User: The target is ribosomal silencing factor RsfS from Chloroflexota.

Target sequence: MHTCAGPWQRPTRAGARACTRRTDLDTTERARRIADILTDKLAEDIMVLDLRGTTIVADYFVICSGTSERQLKALVDALMEQMDAEKMPALRVEGSPESGWILVDFGGVIVHIFSPERRAYYRLEQLWSGAKVVVRIA

Starting nanobody, numbered sequentially along the chain: EVQLVESGGGVVQPGGSLRLSCAASGFTDDLYIMAWYRQAAGIERELIASILSDGSTFYVDSVKGRFTISRDNSENTMYLQMNSLRAEDTGLYYCARLNLMRLDDFYWGQGTLVTVSS

Backbone model:
Amino acid sequence: MHTCAGPWQRPTRAGARACTRRTDLDTTERARRIADILTDKLAEDIMVLDLRGTTIVADYFVICSGTSERQLKALVDALMEQMDAEKMPALRVEGSPESGWILVDFGGVIVHIFSPERRAYYRLEQLWSGAKVVVRIA
Amino acid sequence: EVQLVESGGGVVQPGGSLRLSCAASGFTDDLYIMAWYRQAAGIERELIASILSDGSTFYVDSVKGRFTISRDNSENTMYLQMNSLRAEDTGLYYCARLNLMRLDDFYWGQGTLVTVSS
């Protein structure tokens, strides 16, 4: 992995290096930014899975939980608005807060936002034993 | 339309073996998980094992070393080889598939019954 970012750090808004000079950030920086937004909006159990080397269709999954339909909507809205403002708009969004599962595709980074019940049902992180967990925030 | 069809269930004595098959048709996804779930009477389906489109596998602790998930070269048929079967392995076994690039629920087969009894 060649990015200007150093080793993965806690997802915060602080300390992005000057390597973000392009409007089309590499997928590692995109995943980091997404995790920061979700942390700021108090998403639970944030996990970033590194899929590089296991598949060519996506570089990262970001998985998190929201405790209510309202929080699920707030997470999606914040992610869409802030990523769009930074010139990294989502390519597509599927699902709904009412369904308890929302997928947001940022081109190489797939974000899964779950209610706790739907997350426990699917257990994506357990099903994907070949991925490396590079970030975990409770 | 997409379809998952399980087969291979049956009655077997403790310590015996069975091989389940799941034939998938109509799927066009490139990144997916296929999995076996088991449902005993009166409880929710539980994950047993999974295989990712790249071939990597996962097993829950209760079946590690006894069960092996695999698929054919075309990736149209997934298998579950079950060895050293125990009474608690009795249940309805479901094949499931999840597209990881789209928000699809698991597609489920209709299930195949495995009964382990002496």

Reply: All structures and effects on binding here are computed predictions, not measurements.

User: What happens with F58R in the binder's CDR2, together with R102K in CDR3?

Reply: This mutant is expected to be a weaker binder, so the starting design remains the parent sequence. Originally, binder Phe58 rests against target Gln126, Leu127 and Ser129, while binder Arg102 forms a salt bridge with target Glu94. The mutant cannot be placed reliably on the target, so its contacts are unknown, and neither replacement can be singled out.

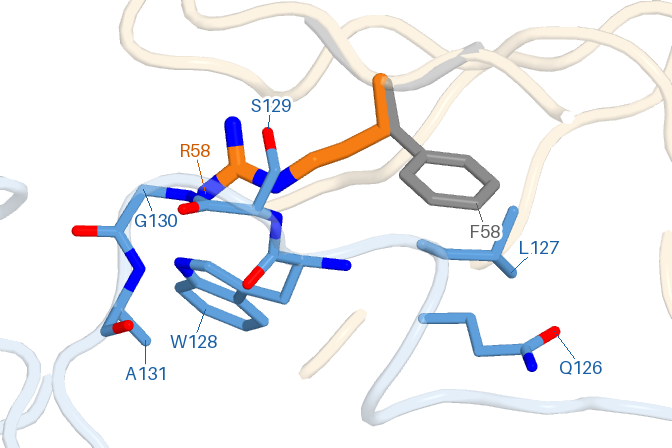
F58R is overlaid on the earlier pose near target Gln126 to Ala131, with the old side chain gray, the new one orange and target residues blue. Only one of the repeated predictions is pictured each time, with dashes for its possible hydrogen bonds; the text follows the consensus of the predictions, so the two can differ.

User: What about L100P in CDR3?

Reply: The modelled interface improves, and L100P enters the parent sequence. Proline touches target Phe61 and Trp128, just as leucine does. The additions come elsewhere: binder Met101 reaches target Ala58 and Phe61, and binder Asp54 meets target Thr55. Proline restricts the backbone, which may hold the loop in a shape that seats its neighbor better.

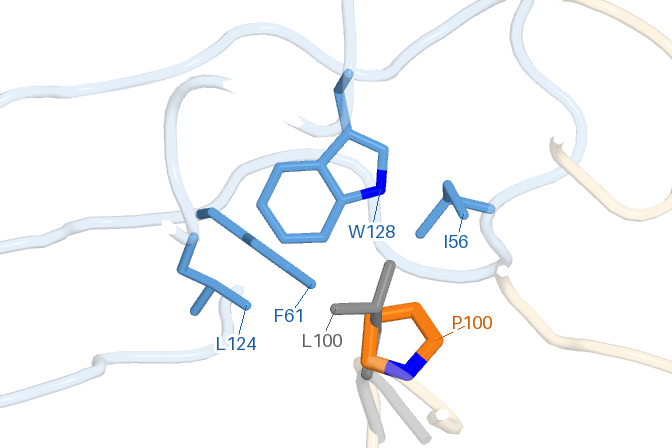
L100P is shown with target Ile56, Phe61, Leu124 and Trp128.

User: How does T57A in CDR2 fare?

Reply: Predicted binding is about the same, and the replacement is not kept. Binder residue 57 hydrogen-bonds to target Ser129 through its backbone, which alanine can do as well as threonine. A backbone hydrogen bond also appears from binder Pro100 to target His112, without evident benefit.

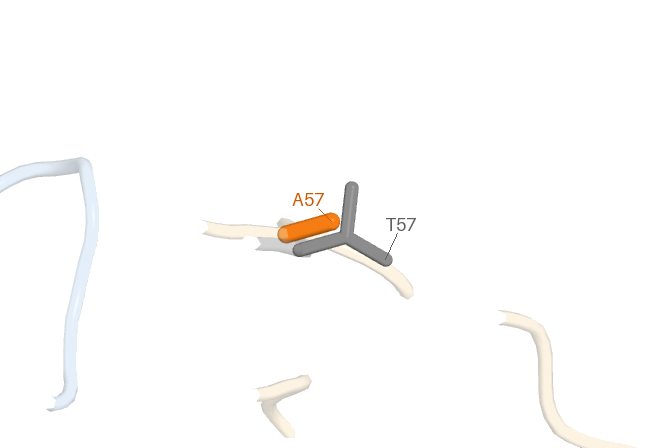
T57A is shown with no target residue near enough to draw.

User: And R102G in CDR3?

Reply: That gives a predicted loss, so Arg102 stays. The arginine lies near the like charge of target Arg92 but pairs with target Glu94. Glycine gives up that salt bridge and only grazes target Glu94 and Leu103, and the bond from binder Thr57 to target Ser129 also disappears. The attraction probably outweighs the repulsion, though glycine may loosen the loop too.

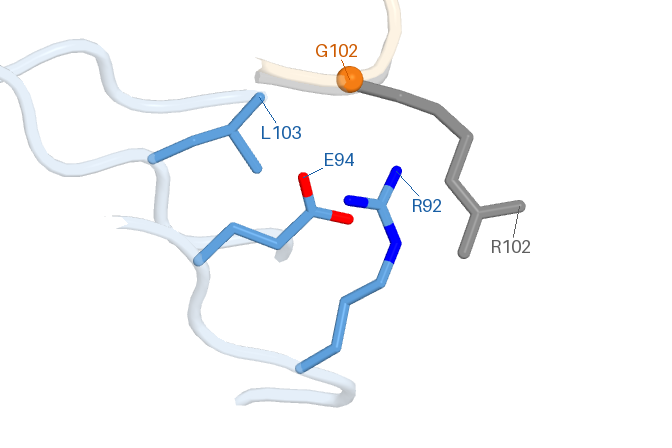
R102G is shown with target Arg92, Glu94 and Leu103.

User: What do L103V and F106D, both in CDR3, do together?

Reply: They bring a large predicted gain, and both join the parent sequence. Binder Val103 keeps leucine's backbone hydrogen bond to target Glu94 and its packing against target Glu94, Trp101 and Leu103, and adds Gly95. Binder Phe106 lies against target Trp101 and Tyr122, whereas aspartate only brushes Tyr122.

Elsewhere, the binder's framework Tyr37 moves its hydrogen bond from the backbone of target Tyr122 to that of Tyr121, and binder Phe58 reaches target Arg123. Binder Ile33 and Leu47 lose contact with target Trp128 and Leu127, respectively. The smaller side chains may let the nanobody settle differently, but their separate contributions are unknown.

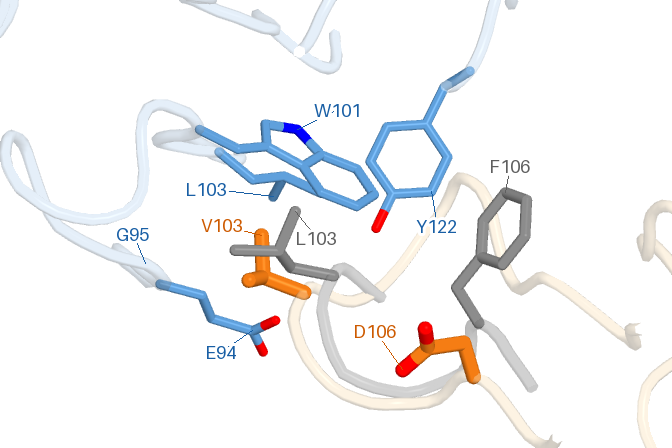
L103V and F106D are shown with target Glu94, Gly95, Trp101, Leu103 and Tyr122.

User: What comes of S56F with T57V in CDR2?

Reply: The mutant is expected to be a much weaker binder and is set aside. In the parent sequence, Ser56 and Thr57 hardly reach target Leu127. No dependable bound arrangement emerges for the mutant, so contacts cannot explain the result.

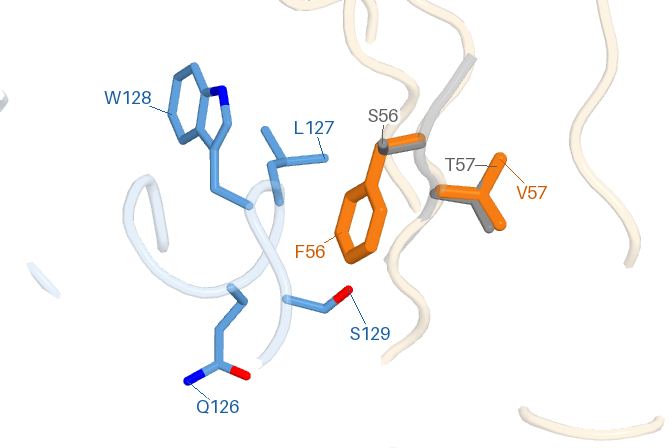
S56F and T57V are overlaid on the earlier pose beside target Gln126, Leu127, Trp128 and Ser129.

User: How about I33L in CDR1 with V103L in CDR3?

Reply: The modelled interface deteriorates sharply, and neither is retained. Binder residue 33 switches from target Leu127 to Trp128, while leucine at binder position 103 keeps the backbone bond to target Glu94 but loses Gly95. The binder's framework Tyr37 and Arg45 both lose hydrogen bonds to target Tyr121. This fits a preference for a compact residue at 103, although I33L could also be responsible.

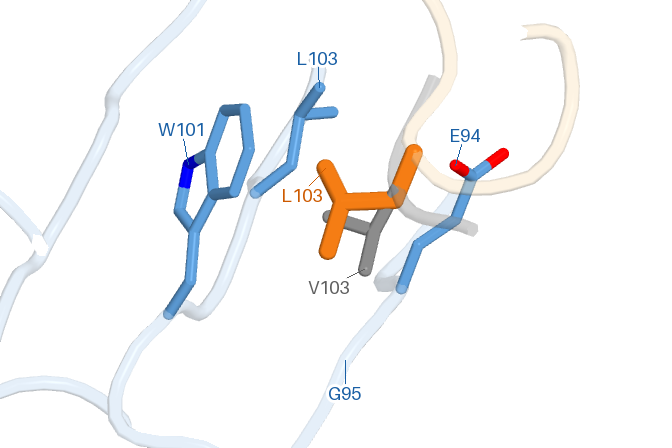
V103L is shown with target Glu94, Gly95, Trp101 and Leu103.

User: What does I51F in CDR2 do?

Reply: A loss is predicted, so the parent sequence keeps Ile51. The isoleucine makes only marginal contact with target Leu127, and phenylalanine finds no consistent partner. The ring might disturb the nanobody's own packing, but the interface contacts offer no explanation.

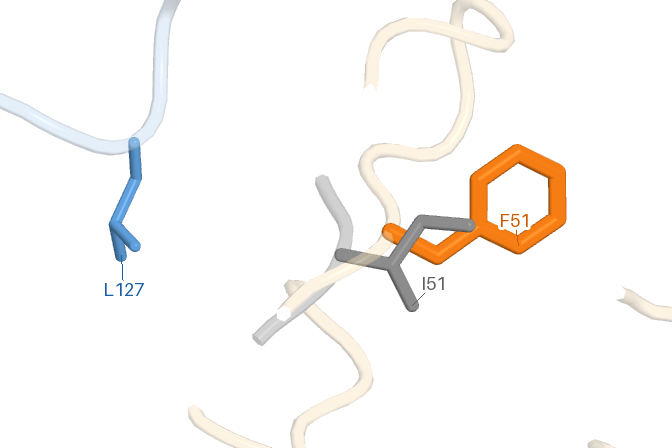
I51F is shown with target Leu127.

User: And V103P in CDR3?

Reply: The modelled interface is about as good as before, and Val103 stays. Proline covers the same target residues: Glu94, Gly95, Trp101 and Leu103. Lacking an amide hydrogen, it gives up the backbone bond to Glu94. Binder Pro100 also loses its bond to target His112, while binder Asp106 gains one to target Tyr122. Compact packing and that new bond may make up the difference.

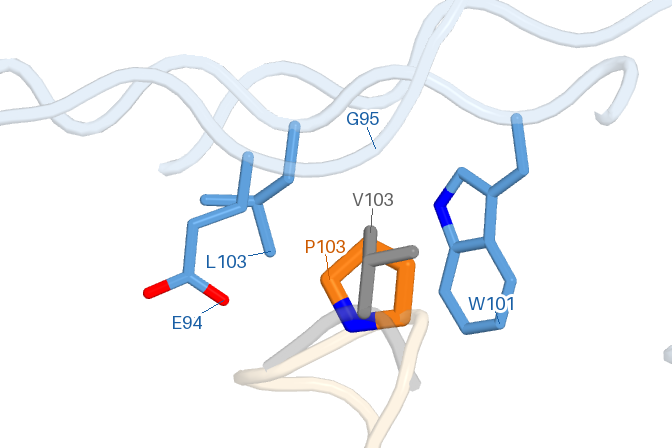
V103P is shown with target Glu94, Gly95, Trp101 and Leu103.

User: What is the effect of I33W in CDR1?

Reply: This mutant is expected to be a stronger binder and becomes the parent sequence. Isoleucine touches only target Leu127, whereas tryptophan spans Tyr122, Leu124 and Leu127. Its broad ring plausibly suits this hydrophobic, helical patch. Next door, binder Tyr32 gains contacts with target Thr55, Ile56 and Trp128. These apparently outweigh the contacts lost between binder Phe58 and target Leu127, and from binder Leu31 and Met101 to target Val57.

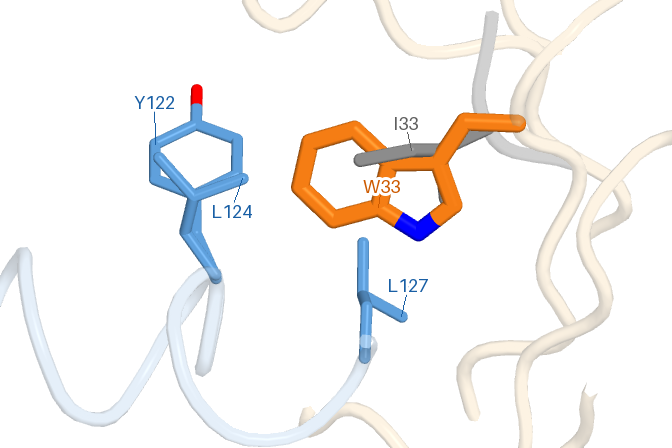
I33W is shown with target Tyr122, Leu124 and Leu127.

User: How does F58S in CDR2 compare?

Reply: There is no appreciable predicted change, so Phe58 remains. Its ring leans on target Arg123 and Gln126, while serine hydrogen-bonds to the backbone of Gln126. Binder Met101 also trades target Ile56 for Val57. A polar contact seems able to stand in for aromatic packing at position 58.

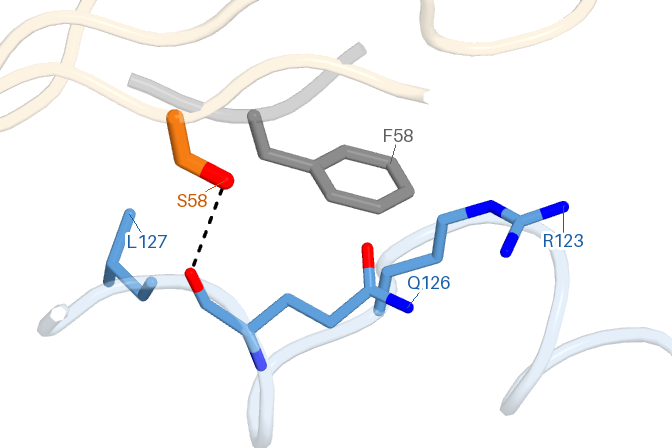
F58S is shown with target Arg123, Gln126 and Leu127.

User: What about P100I in CDR3?

Reply: The predicted loss is large, and Pro100 is kept. Isoleucine still touches target Phe61 and adds Trp128, but the backbone bond to target His112 goes. Binder Tyr32 loses target Thr55, Ile56 and Trp128, and binder Glu44 approaches the like charge of target Glu117. Since proline outperforms both leucine and isoleucine here, loop shape probably matters more than hydrophobic bulk.

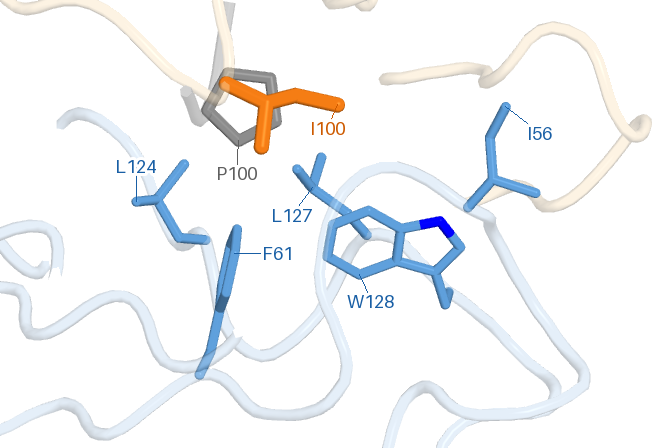
P100I is shown with target Ile56, Phe61, Leu124, Leu127 and Trp128.

User: What happens when M101Y and D106V are combined in CDR3?

Reply: The modelled interface deteriorates greatly, leaving the parent sequence unchanged. Binder Tyr101 keeps most of methionine's contacts and hydrogen-bonds to the backbone of target Val57 and Ala58, while binder Val106 sits more firmly against target Tyr122 than aspartate does. Yet binder Tyr32 again loses target Thr55, Ile56 and Trp128. The local additions may come at the expense of CDR1's fit, through either replacement or both.

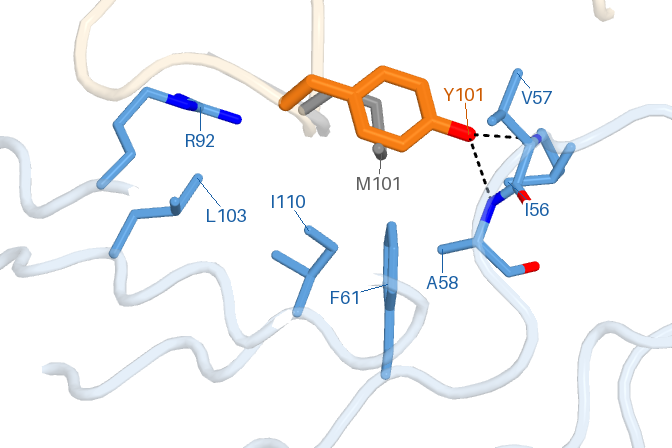
M101Y is shown with target Ile56, Val57, Ala58, Phe61, Arg92 and Ile110.

User: And N99Q with V103I, also in CDR3?

Reply: A much weaker binder is expected, so neither is carried forward. Binder residue 99 only skims target Trp101 in either form. Binder Ile103 preserves valine's contacts and adds target Ile102. However, binder Tyr32 loses target Trp128, binder Arg45 loses its hydrogen bond to target Tyr121, and binder Glu44 nears target Glu117. Extra bulk at 103 may shift the nanobody, but N99Q cannot be excluded.

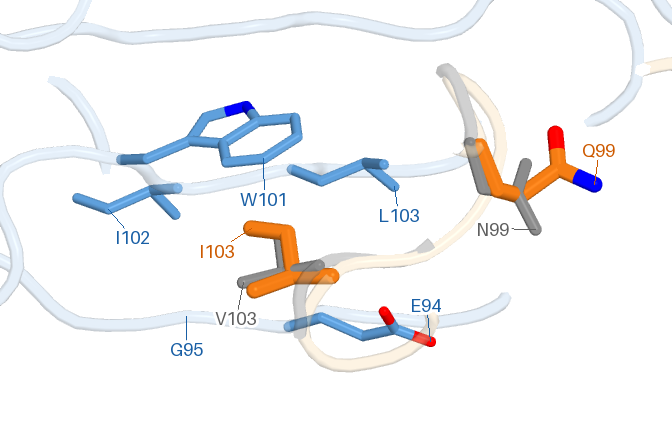
V103I and N99Q are shown with target Glu94, Gly95, Trp101, Ile102 and Leu103.

User: How does W33A in CDR1 turn out?

Reply: It produces a large predicted loss, and Trp33 stays. Alanine touches target Trp128 but gives up Tyr122, Leu124 and Leu127. Although a few contacts form elsewhere, binder Tyr32 loses target Thr55 and Trp128, and binder Tyr37 loses its bond to target Tyr121. This single replacement suggests that the large ring both covers its own patch and helps position other binder residues.

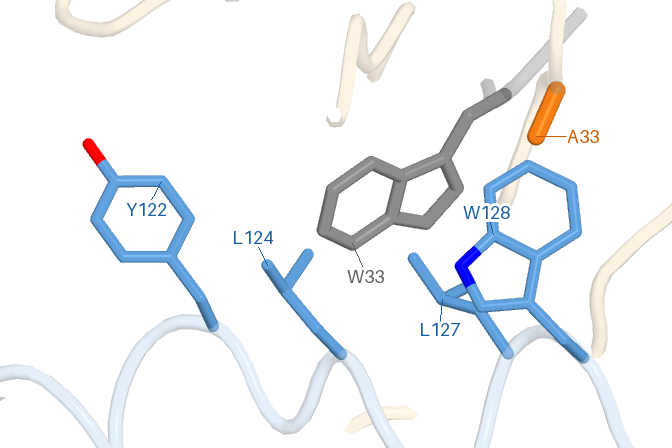
W33A is shown with target Tyr122, Leu124, Leu127 and Trp128.

User: What about S50Y with S53Y in CDR2?

Reply: The modelled interface deteriorates severely, and the pair is dropped. Binder Ser50 and Ser53 scarcely meet target Leu127 and Thr55, respectively. Tyr50 now presses against target Gln126 and Leu127, while Tyr53 has no lasting target contact. Binder Tyr32 loses target Thr55, Ile56 and Trp128, so one or both rings may crowd the neighboring loop.

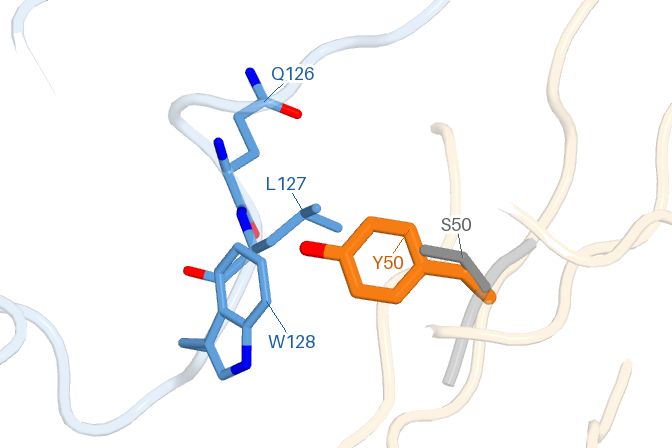
S50Y is shown with target Gln126, Leu127 and Trp128.

User: Which design is best overall?

Reply: It is the parent sequence carrying I33W, L100P, L103V and F106D. It is expected to be a much stronger binder than the starting nanobody, and its interface is predicted with confidence.

Final sequence: EVQLVESGGGVVQPGGSLRLSCAASGFTDDLYWMAWYRQAAGIERELIASILSDGSTFYVDSVKGRFTISRDNSENTMYLQMNSLRAEDTGLYYCARLNPMRVDDDYWGQGTLVTVSS

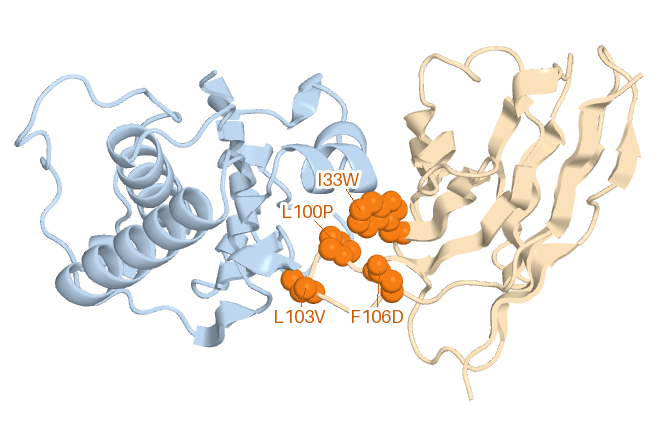
The whole final complex shows the target in pale blue and the binder in pale orange, with the side chains from I33W, L100P, L103V and F106D as orange spheres.

User: What does this target want from a binder?

Reply: The predictions favor a broad aromatic side chain at binder position 33, covering target Tyr122, Leu124 and Leu127, with binder Tyr32 against target Thr55, Ile56 and Trp128. The binder's framework Tyr37, Arg45 and Trp108 gather around target Tyr121, the first two supplying hydrogen bonds.

In CDR3, they favor proline at 100 against target Phe61, and retain a flexible, hydrophobic methionine at 101 among target Ile56, Ala58, Phe61 and Ile110. Arginine at 102 pairs with target Glu94, and a compact valine or proline at 103 fits beside target Gly95 and Trp101. Aspartate at 106 accompanies a predicted gain, but its own value is unresolved. CDR2 tolerates alanine at 57 and serine at 58.

The predictions argue against stripping the side chain from binder position 33 or 102, and against leucine or isoleucine at 100. Added bulk at 103 and new aromatic rings in CDR2 also look unfavorable, though that evidence comes mostly from paired replacements. Extra local contacts appear to be a poor trade when binder Tyr32 loses its packing or the framework loses its hydrogen bonds to target Tyr121.